Antibody variants against a bacterial DUF551 domain-containing protein

The starting design is an antibody Fv whose long CDR-H3 loop lies along the edge of a target strand, with the light chain settled beside it. Its target is a DUF551 domain-containing protein from bacteria, or possibly one domain of it. Nothing here was measured: every structure and outcome comes from a computer prediction.

Target sequence: MTDWTNPTRKPRAYEPVTVQTEKGEEFHGLCWSKARGEFIEPISNSSAESVIGKITGWRYPDPEPDQTPAP

Starting design: VH: QVQLVQSGAEVKKPGASVKVSCKASGYNFTDSNFHWVRQAPGQGLEWMGTIYRDGGTTNYAQKFQGRVSMTRDTSTSTVYMELSSLRYEDTAVYYCARVGVTTIRTGGRGTFERKYYWGQGTLVTVSS VL: QSVLTQPASVSGSPGQSITISCTGTSSDVGDLNYLSWYQQHPGKAPKLMIYEVSKRASGVSSRFSGSKSGNTASLTISGLQAEDEADYYCFSFVADTPSVFGGGTKLTVL

Structure prediction before any mutation:
């Protein structure tokens, strides 16, 4: 079981985090935007919750083990 | 395979403005944000700013603040960069670059897929 | 403004490995977590090679790899080939912060 930090406590701004949604899904590669006061997808500047739903927890990730190959 | 088509080369006088267009084709324009980058002859790449997918929010490099305006027109799938008060040092090739970000959901795990594309470049020459 | 510092040039012989460095400052958009590497041949638009420090872009040879240690990112090209001769740029991007390219590194294959 992975321990999740409650979103009332914020991660360091612009540092990659993994989040969990209220549906139990995990999403990697998001960050906290200090300027917007919300989690964002940092490349698109999209509000994370508008794309993936309500965030119920976050954590700093382990190092990413793989590179995604071309289709 | 170029998926961004920029407007043609321009010759401008100092003090004028130039507006470069970048038309995206074959993709969902509204899911993309766009960078504008320039390269003066013999020089490196210089980021000018970004216009984001979510309502056209912009972020400009400090050097260009007050001289650059980036806009988009969803009806024509086109982004624009306008640079005013042109100087000789603004002679450069101007590129637009598109970054698309999509969500892939599989088995309770989500990832983001990113696609990057560059336009062919637009030469702007500032000359008397 | 942010500065990403690259060596002006590097060189190697066919079949060798070379590494190009990109060093950021601690106070700017030099957050290396979202650093990309671009290859540019003369007269052509830049081509994305590596994104998010170490992820290869679609269609990029496994000869290209990226890494980060402290405030320095590295692009490593193994098995050098003549077509690798180009300019290479690092680029740090995070939304809501200024983005910046490194000054570029000319790779010569001797």
């Amino acid at each position: 079981m992975t321990d999740w930090t409650n979103p009332t406590r914020k991660p360091r701004a612009y540092e990659p985090v993994t989040v969990q949604t209220e549906k139990g899904e995990e999403f990697h590669g998001l960050c906290w935007s200090k300027a917007r006061g919300e989690f964002i997808e940092p490349i698109s500047n999209s509000s994370a919750e508008s794309v993936i739903g309500k965030i119920t927890g976050w954590r700093y990730p382990d190092p990413e083990p793989d590179q995604t190959p071309a289709p | 395979q170029v998926q961004l088509v920029q407007s043609g080369a321009e010759v401008k006088k100092p003090g004028a403005s130039v507006k470069v267009s970048c038309k995206a084709s074959g993709y969902n324009f509204t899911d993309s944000n766009f960078h504008w980058v320039r390269q003066a002859p013999g020089q490196g790449l210089e980021w000018m700013g970004t216009i984001y997918r979510d309502g056209g929010t912009t972020n400009y490099a400090q050097k260009f603040q007050g001289r650059v305006s980036m806009t988009r027109d969803t009806s024509t799938s086109t982004v624009y960069m306008e640079l005013s008060s042109l100087r000789y040092e603004d002679t450069a090739v101007y590129y637009c670059a598109r970054v698309g970000v999509t969500t892939i959901r599989t088995g309770g795990r989500g990832t983001f897929e990113r696609k990057y594309y560059w336009g062919q470049g637009t030469l702007v020459t500032v000359s008397s | 403004q942010s500065v990403l510092t690259q060596p002006a040039s590097v060189s190697g012989s066919p079949g060798q490995s070379i590494t190009i460095s990109c060093t950021g400052t601690s106070s700017d958009v030099g957050d290396l977590n979202y650093l990309s590497w671009y290859q540019q041949h003369p007269g052509k638009a830049p081509k994305l090679m590596i994104y998010e420090v170490s992820k290869r872009a679609s269609g990029v040879s496994s000869r290209f790899s990226g890494s980060k240690s402290g405030n320095t990112a590295s692009l490593t090209i193994s098995g050098l080939q003549a077509e690798d001769e180009a300019d290479y740029y690092c680029f740090s991007f995070v939304a809501d912060t200024p983005s910046v390219f490194g000054g570029g590194t000319k790779l010569t294959v001797l």

Antibody residues carry H: for the heavy chain or L: for the light chain, and target residues have no prefix. Numbering runs sequentially along each chain.

In CDR-H3, H:Gly108 and H:Gly110 form backbone hydrogen bonds with Glu26, H:Arg105 reaches Glu25 and Phe27, and H:Phe112 rests against Phe27, Leu30, Glu41 and Ile52. Both chains gather around the stretch from Glu41 to Ser46, especially Ile43, and the light chain also covers Tyr14 and Pro16. Each variant is built on, and compared with, the best design so far, called the working design.

1. H:G100E changes a CDR-H3 glycine that has no steady contact with the target. The variant ranks higher and becomes the working design. The glutamate makes no steady contact either, although H:Arg53 now lies against Ser44. Replacing a flexible glycine may steady the loop, but the contacts do not establish a cause.

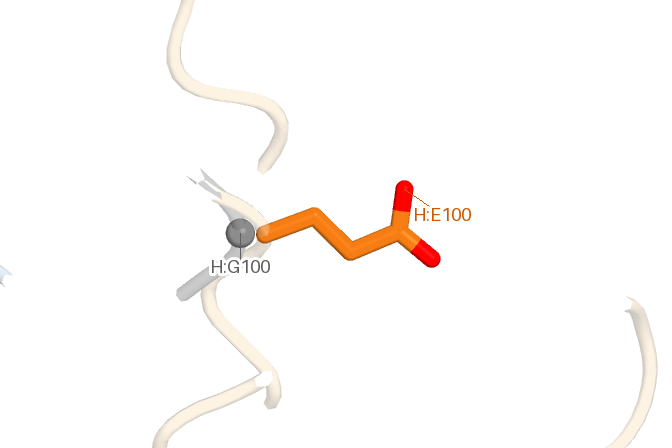
H:G100E has no target residue near enough to draw; in the close-ups, old side chains are gray, new ones orange and target residues blue. Throughout, dashed lines are the polar contacts of just the one model drawn; the text follows the consensus of the predictions, so the two can differ.

2. H:Y116I replaces a tyrosine at the end of CDR-H3 that only grazes Ile43. Predicted binding is weaker, so the tyrosine stays. Isoleucine has no steady target contact. So light a touch explains little, and the ring may matter more as a support for the antibody's own loop.

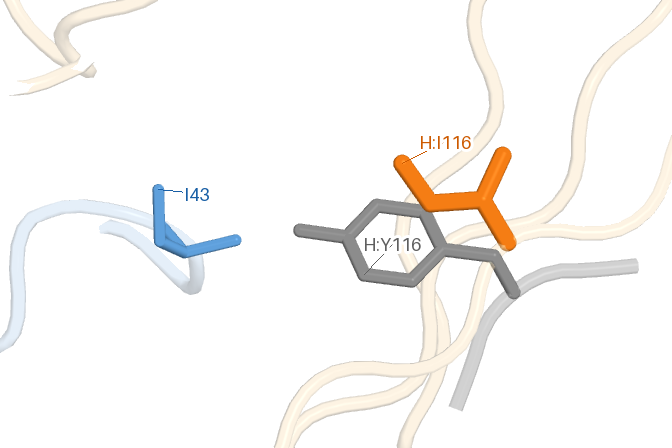
H:Y116I is shown with target Ile43.

3. H:G110L puts a side chain on a glycine whose backbone, in the working design, hydrogen-bonds to Glu26 and His28. The variant ranks far lower and is dropped. Leucine keeps those bonds and packs against Phe27, while H:Arg109 gains packing on His28. However, H:Arg105 loses both Glu25 and Phe27, and H:Gly108 loses its bond to Glu26. The added side chain probably disturbs the loop's fit along the strand, costing more than its own contact is worth.

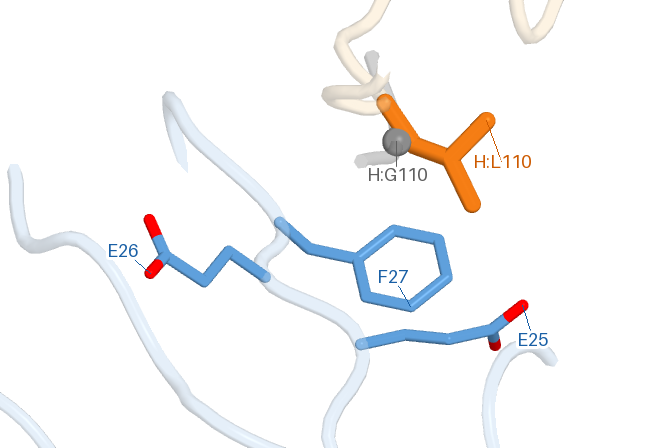
H:G110L is shown with target Glu25, Glu26 and Phe27.

4. H:R105M+H:R114K+L:F93E alters both chains. H:Arg105 forms a salt bridge with Glu25 and leans on Phe27, H:Arg114 forms one with Glu41 and leans on Ile43, and L:Phe93 also touches Ile43. Together the changes are predicted to boost binding, and all three enter the working design. Methionine gives up the salt bridge but packs against Glu25 and Phe27, lysine keeps the arginine's contacts, and L:Glu93 still touches Ile43. H:Thr111 also comes to rest on His28. A flexible, nonpolar methionine plausibly suits the Phe27 ring, but the gain cannot be assigned to any one change.

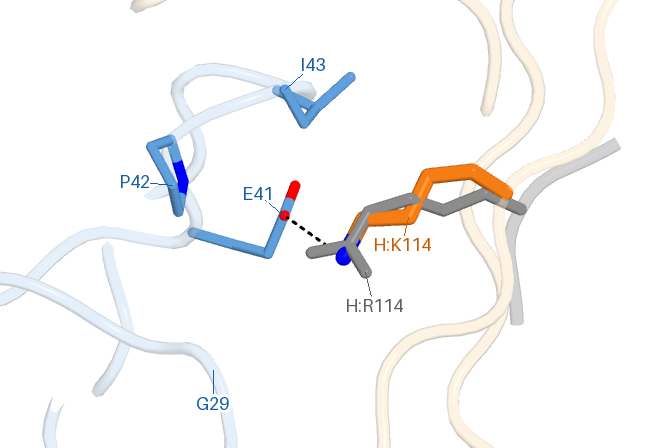
H:R114K is shown with target Gly29, Glu41, Pro42 and Ile43.

5. H:V101R+H:F112Y+L:D96Y involves three well-connected residues. H:Val101 touches Glu41, Ile43 and Ser44; H:Phe112 lies against Phe27, His28, Leu30, Glu41 and Ile52; and L:Asp96 hydrogen-bonds to Tyr14 and Ser33. Predicted binding is much weaker, and the changes are discarded. The model cannot place this variant with confidence, so there are no new contacts to read. Each replacement is larger than the original, which makes crowding a reasonable guess, though the culprit is unknown.

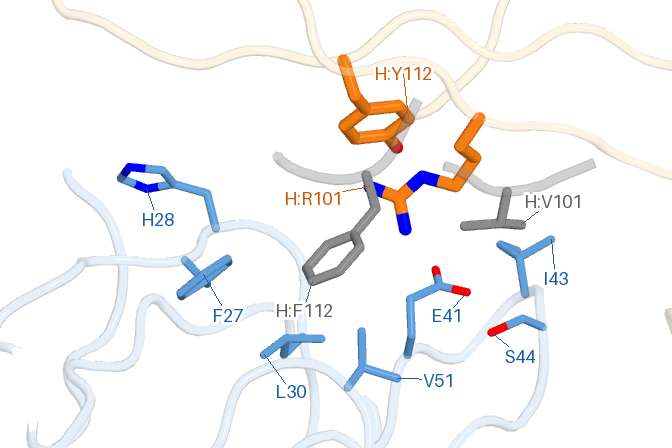
H:V101R and H:F112Y are laid onto the earlier design's pose, with target Phe27, His28, Leu30, Glu41, Ile43, Ser44 and Val51.

6. H:V101L+H:G108I+L:V94F adds nonpolar bulk. It replaces the valine beside Glu41, Ile43 and Ser44, a glycine whose backbone bonds to Glu26, and a light-chain valine resting on Tyr14. This combination ranks lower and is not kept. Leucine trades Ile43 for Val51, isoleucine keeps the backbone bond and packs on Glu26, and phenylalanine meets Pro42 instead of Tyr14. Elsewhere, H:Asp54 gains a salt bridge with Arg36, and H:Asn33 switches its hydrogen bond from the Ile43 backbone to that of Ser44. H:Gly110 and H:Thr111 both lose His28. The extra bulk seems to shift the antibody and loosen its hold on the strand, although no single change can be blamed.

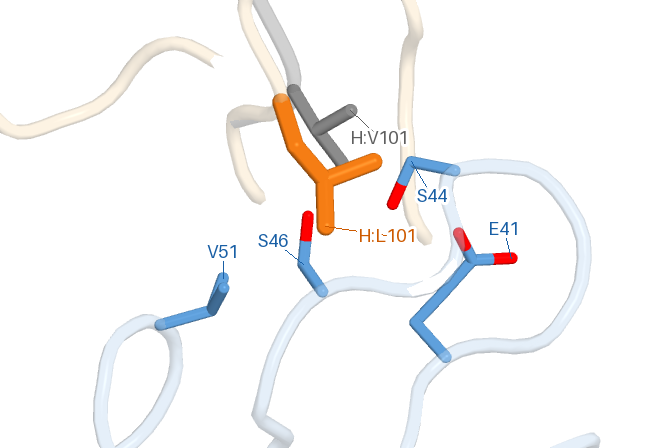
H:V101L is shown with target Glu41, Ser44, Ser46 and Val51, with the old binder laid onto the new pose.

7. H:V101S changes only the valine that touches Glu41, Ile43 and Ser44. Predicted binding is stronger, and serine joins the working design. It hydrogen-bonds to Glu41 while staying against Ile43 and Ser44, and H:Asn33 moves its bond from the Ile43 backbone to that of Ser44. H:Lys114 loses its salt bridge with Glu41, and L:Glu93 leaves Ile43, yet the balance is favorable. A small hydroxyl-bearing side chain probably suits this partly polar spot because it offers the carboxylate a partner, which valine cannot do.

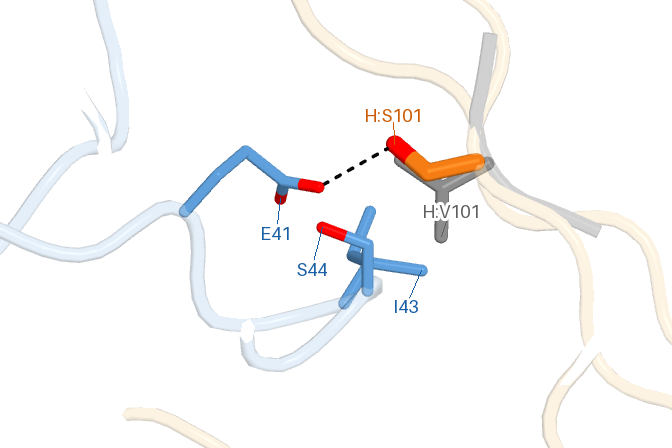
H:V101S is shown with target Glu41, Ile43 and Ser44.

8. H:M105T replaces the methionine lying across Glu25 and Phe27. The change is predicted to be very harmful, and methionine remains. Threonine only brushes Phe27, and H:Thr111 loses His28. Arginine and methionine both span Glu25 and Phe27, so a short, branched side chain likely lacks the reach this position needs.

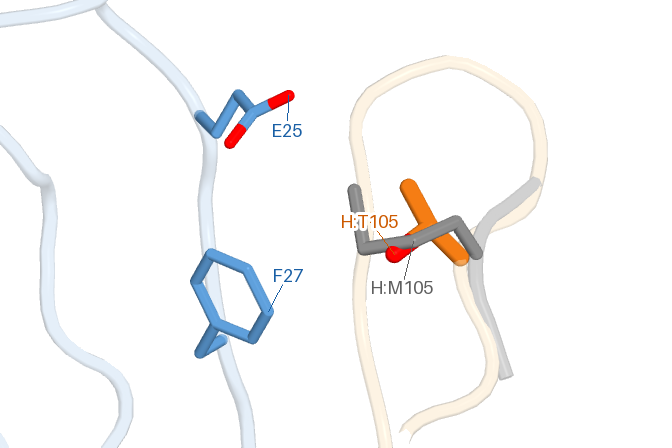
H:M105T is shown with target Glu25 and Phe27.

9. H:N33E+H:E100L+L:V94K changes the charge at three positions. H:Asn33 hydrogen-bonds to the Ser44 backbone, H:Glu100 by now grazes Ile43, and L:Val94 rests on Tyr14. The variant ranks far lower and is set aside. No reliable pose emerges. Losing the asparagine's hydrogen bond could contribute, but the three effects cannot be separated.

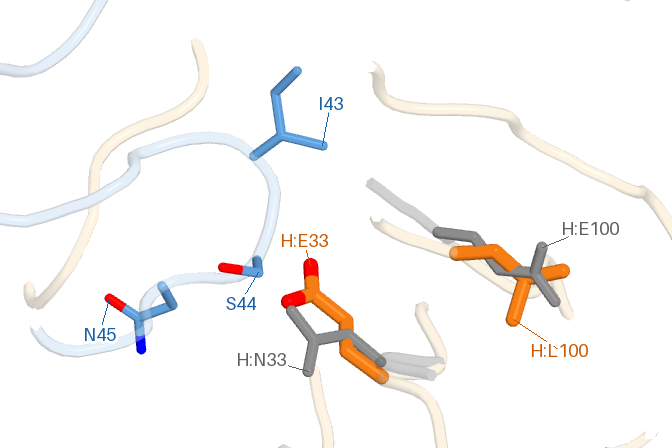
H:N33E and H:E100L are laid onto the earlier design's pose, with target Ile43, Ser44 and Asn45.

10. H:N33D swaps the amide that bonds to the Ser44 backbone for a carboxylate of nearly the same shape. This is predicted to diminish binding, so asparagine is retained. Aspartate loses the bond and makes only glancing contact with Ser44 and Asn45. Asparagine probably donates a hydrogen to a backbone carbonyl, something neither aspartate nor the glutamate of variant 9 can do when ionized.

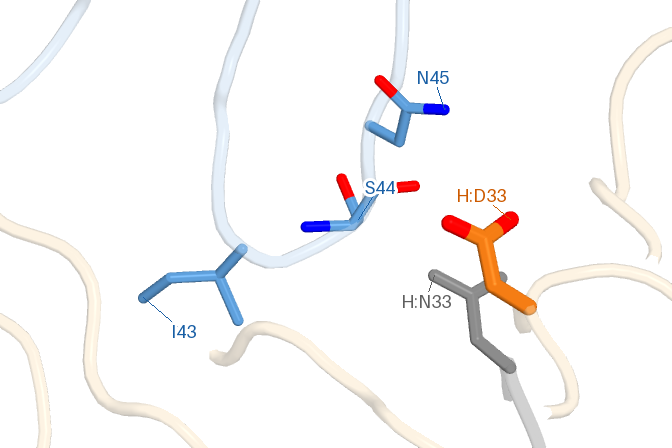
H:N33D is shown with target Ile43, Ser44 and Asn45.

11. H:M105D again replaces the methionine on Glu25 and Phe27. Predicted binding is far weaker, and the working design stands. Aspartate finds no steady contact, and H:Ser101 loses its packing on Ser44. Like threonine, aspartate is probably too short, and its negative charge may also be repelled by Glu25.

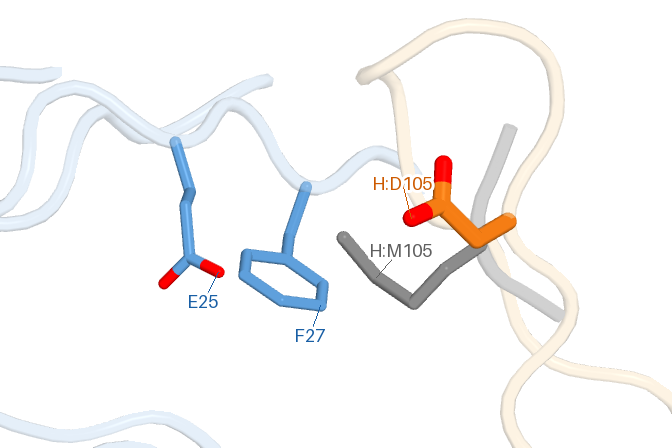
H:M105D is shown with target Glu25 and Phe27.

12. H:G110A adds a methyl group to the glycine whose backbone bonds to Glu26 and His28. The variant ranks much lower and is not adopted. Its placement on the target is uncertain. Taken with the leucine of variant 3, the result suggests that this position needs either the space glycine leaves or the backbone angles it allows.

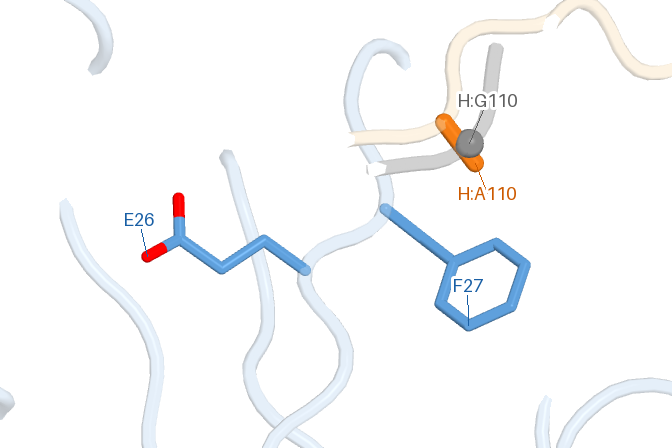
H:G110A is shown with target Glu26 and Phe27.

13. L:S54A removes the hydroxyl from a CDR-L2 serine that touches Gln67, near the end of the target chain. The change is predicted to be harmless, but it brings no gain and serine stays. Alanine has no steady target contact, which suggests that this peripheral touch contributes little.

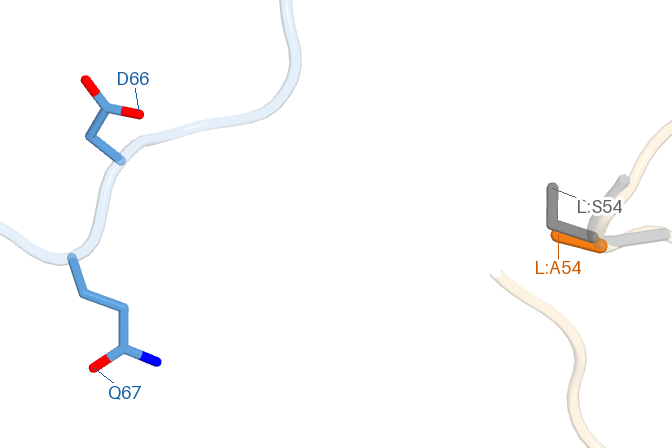
L:S54A is shown with target Asp66 and Gln67.

14. H:Y52F+H:G110A+L:D31E changes a tyrosine resting on Asn45, the glycine bonded to Glu26 and His28, and an aspartate with no steady target contact. The set is predicted to diminish binding sharply and is discarded. H:Phe52 still rests on Asn45, and L:Glu31 has no steady contact. H:Ala110 keeps the backbone bonds and touches Phe27, but other CDR-H3 contacts slip: H:Ser101 loses Ser44, H:Met105 loses Glu25, and H:Phe112 loses Ile52. The alanine is the likeliest cause, since it ranks much lower on its own in variant 12.

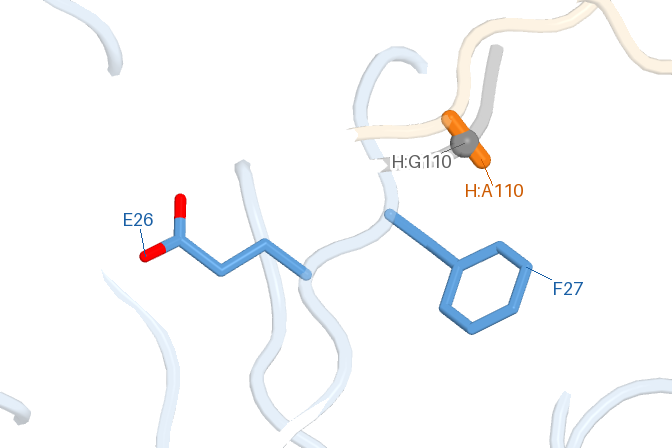
H:G110A is shown with target Glu26 and Phe27.

15. H:F112I replaces the ring that lies against Phe27, His28, Leu30, Glu41 and Ile52. Predicted binding is much weaker, so phenylalanine is kept. The model settles on no dependable pose. Isoleucine is also nonpolar, so size and shape probably matter here: a branched aliphatic side chain may not cover the patch as a flat ring does.

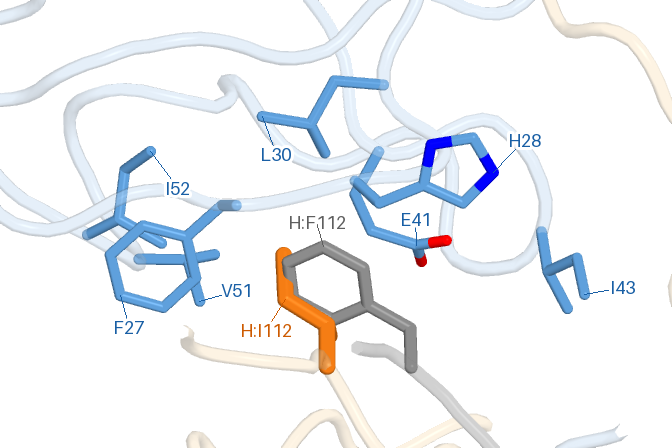
H:F112I is shown with target Phe27, His28, Leu30, Glu41, Ile43, Val51 and Ile52.

16. H:S101Y+H:T111S+L:E52W replaces the serine bonded to Glu41 and packed on Ile43 and Ser44, the threonine on His28, and a glutamate that just brushes Ile43. The variant ranks far lower, leaving the working design unchanged. It too has no trustworthy pose. Two large rings near Ile43 could crowd the interface, but none of these changes is tested alone.

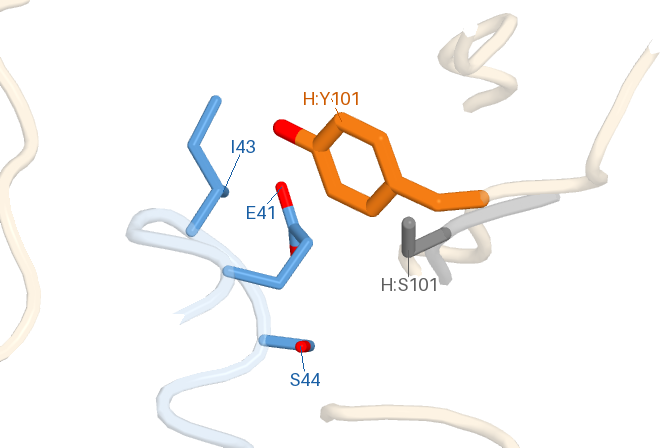
H:S101Y is shown with target Glu41, Ile43 and Ser44.

The best design overall is variant 7, which carries H:G100E+H:V101S+H:R105M+H:R114K+L:F93E. It ranks far higher than the start, and its interface is modelled with confidence.

Final design: VH: QVQLVQSGAEVKKPGASVKVSCKASGYNFTDSNFHWVRQAPGQGLEWMGTIYRDGGTTNYAQKFQGRVSMTRDTSTSTVYMELSSLRYEDTAVYYCARVESTTIMTGGRGTFEKKYYWGQGTLVTVSS VL: QSVLTQPASVSGSPGQSITISCTGTSSDVGDLNYLSWYQQHPGKAPKLMIYEVSKRASGVSSRFSGSKSGNTASLTISGLQAEDEADYYCFSEVADTPSVFGGGTKLTVL

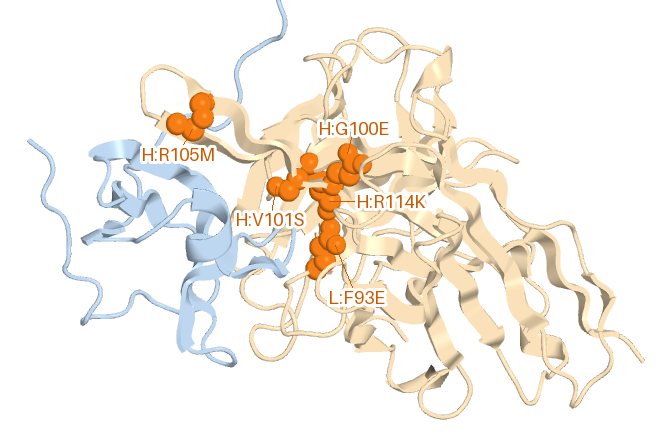
The whole final complex is shown with the target in pale blue, the antibody in pale orange, and side chains that differ from the start as orange spheres.

The predictions favor a binder that pairs its backbone with the target strand at Glu26 and His28 and covers the neighboring surface around Phe27. That means glycine at H:110, a long side chain such as methionine at H:105, and phenylalanine at H:112, reaching toward Leu30 and Ile52. Along Glu41 to Ser44 they favor compact hydrogen-bond donors, with serine at H:101 and asparagine at H:33. Glutamate is preferred to glycine at H:100, and tyrosine to isoleucine at H:116, for reasons the contacts leave open. The light chain covers Tyr14, Pro16 and Pro42, though those contacts are not tested singly, and its touch on Gln67 appears dispensable.

The predictions argue against adding a side chain at H:110, short or acidic residues at H:105, a carboxylate at H:33, and isoleucine in place of the H:112 ring. Bulk at H:101 is also suspect, although it appears only alongside other changes. On this target, a new contact seems to be worth little if it disturbs the fit of CDR-H3 along the strand.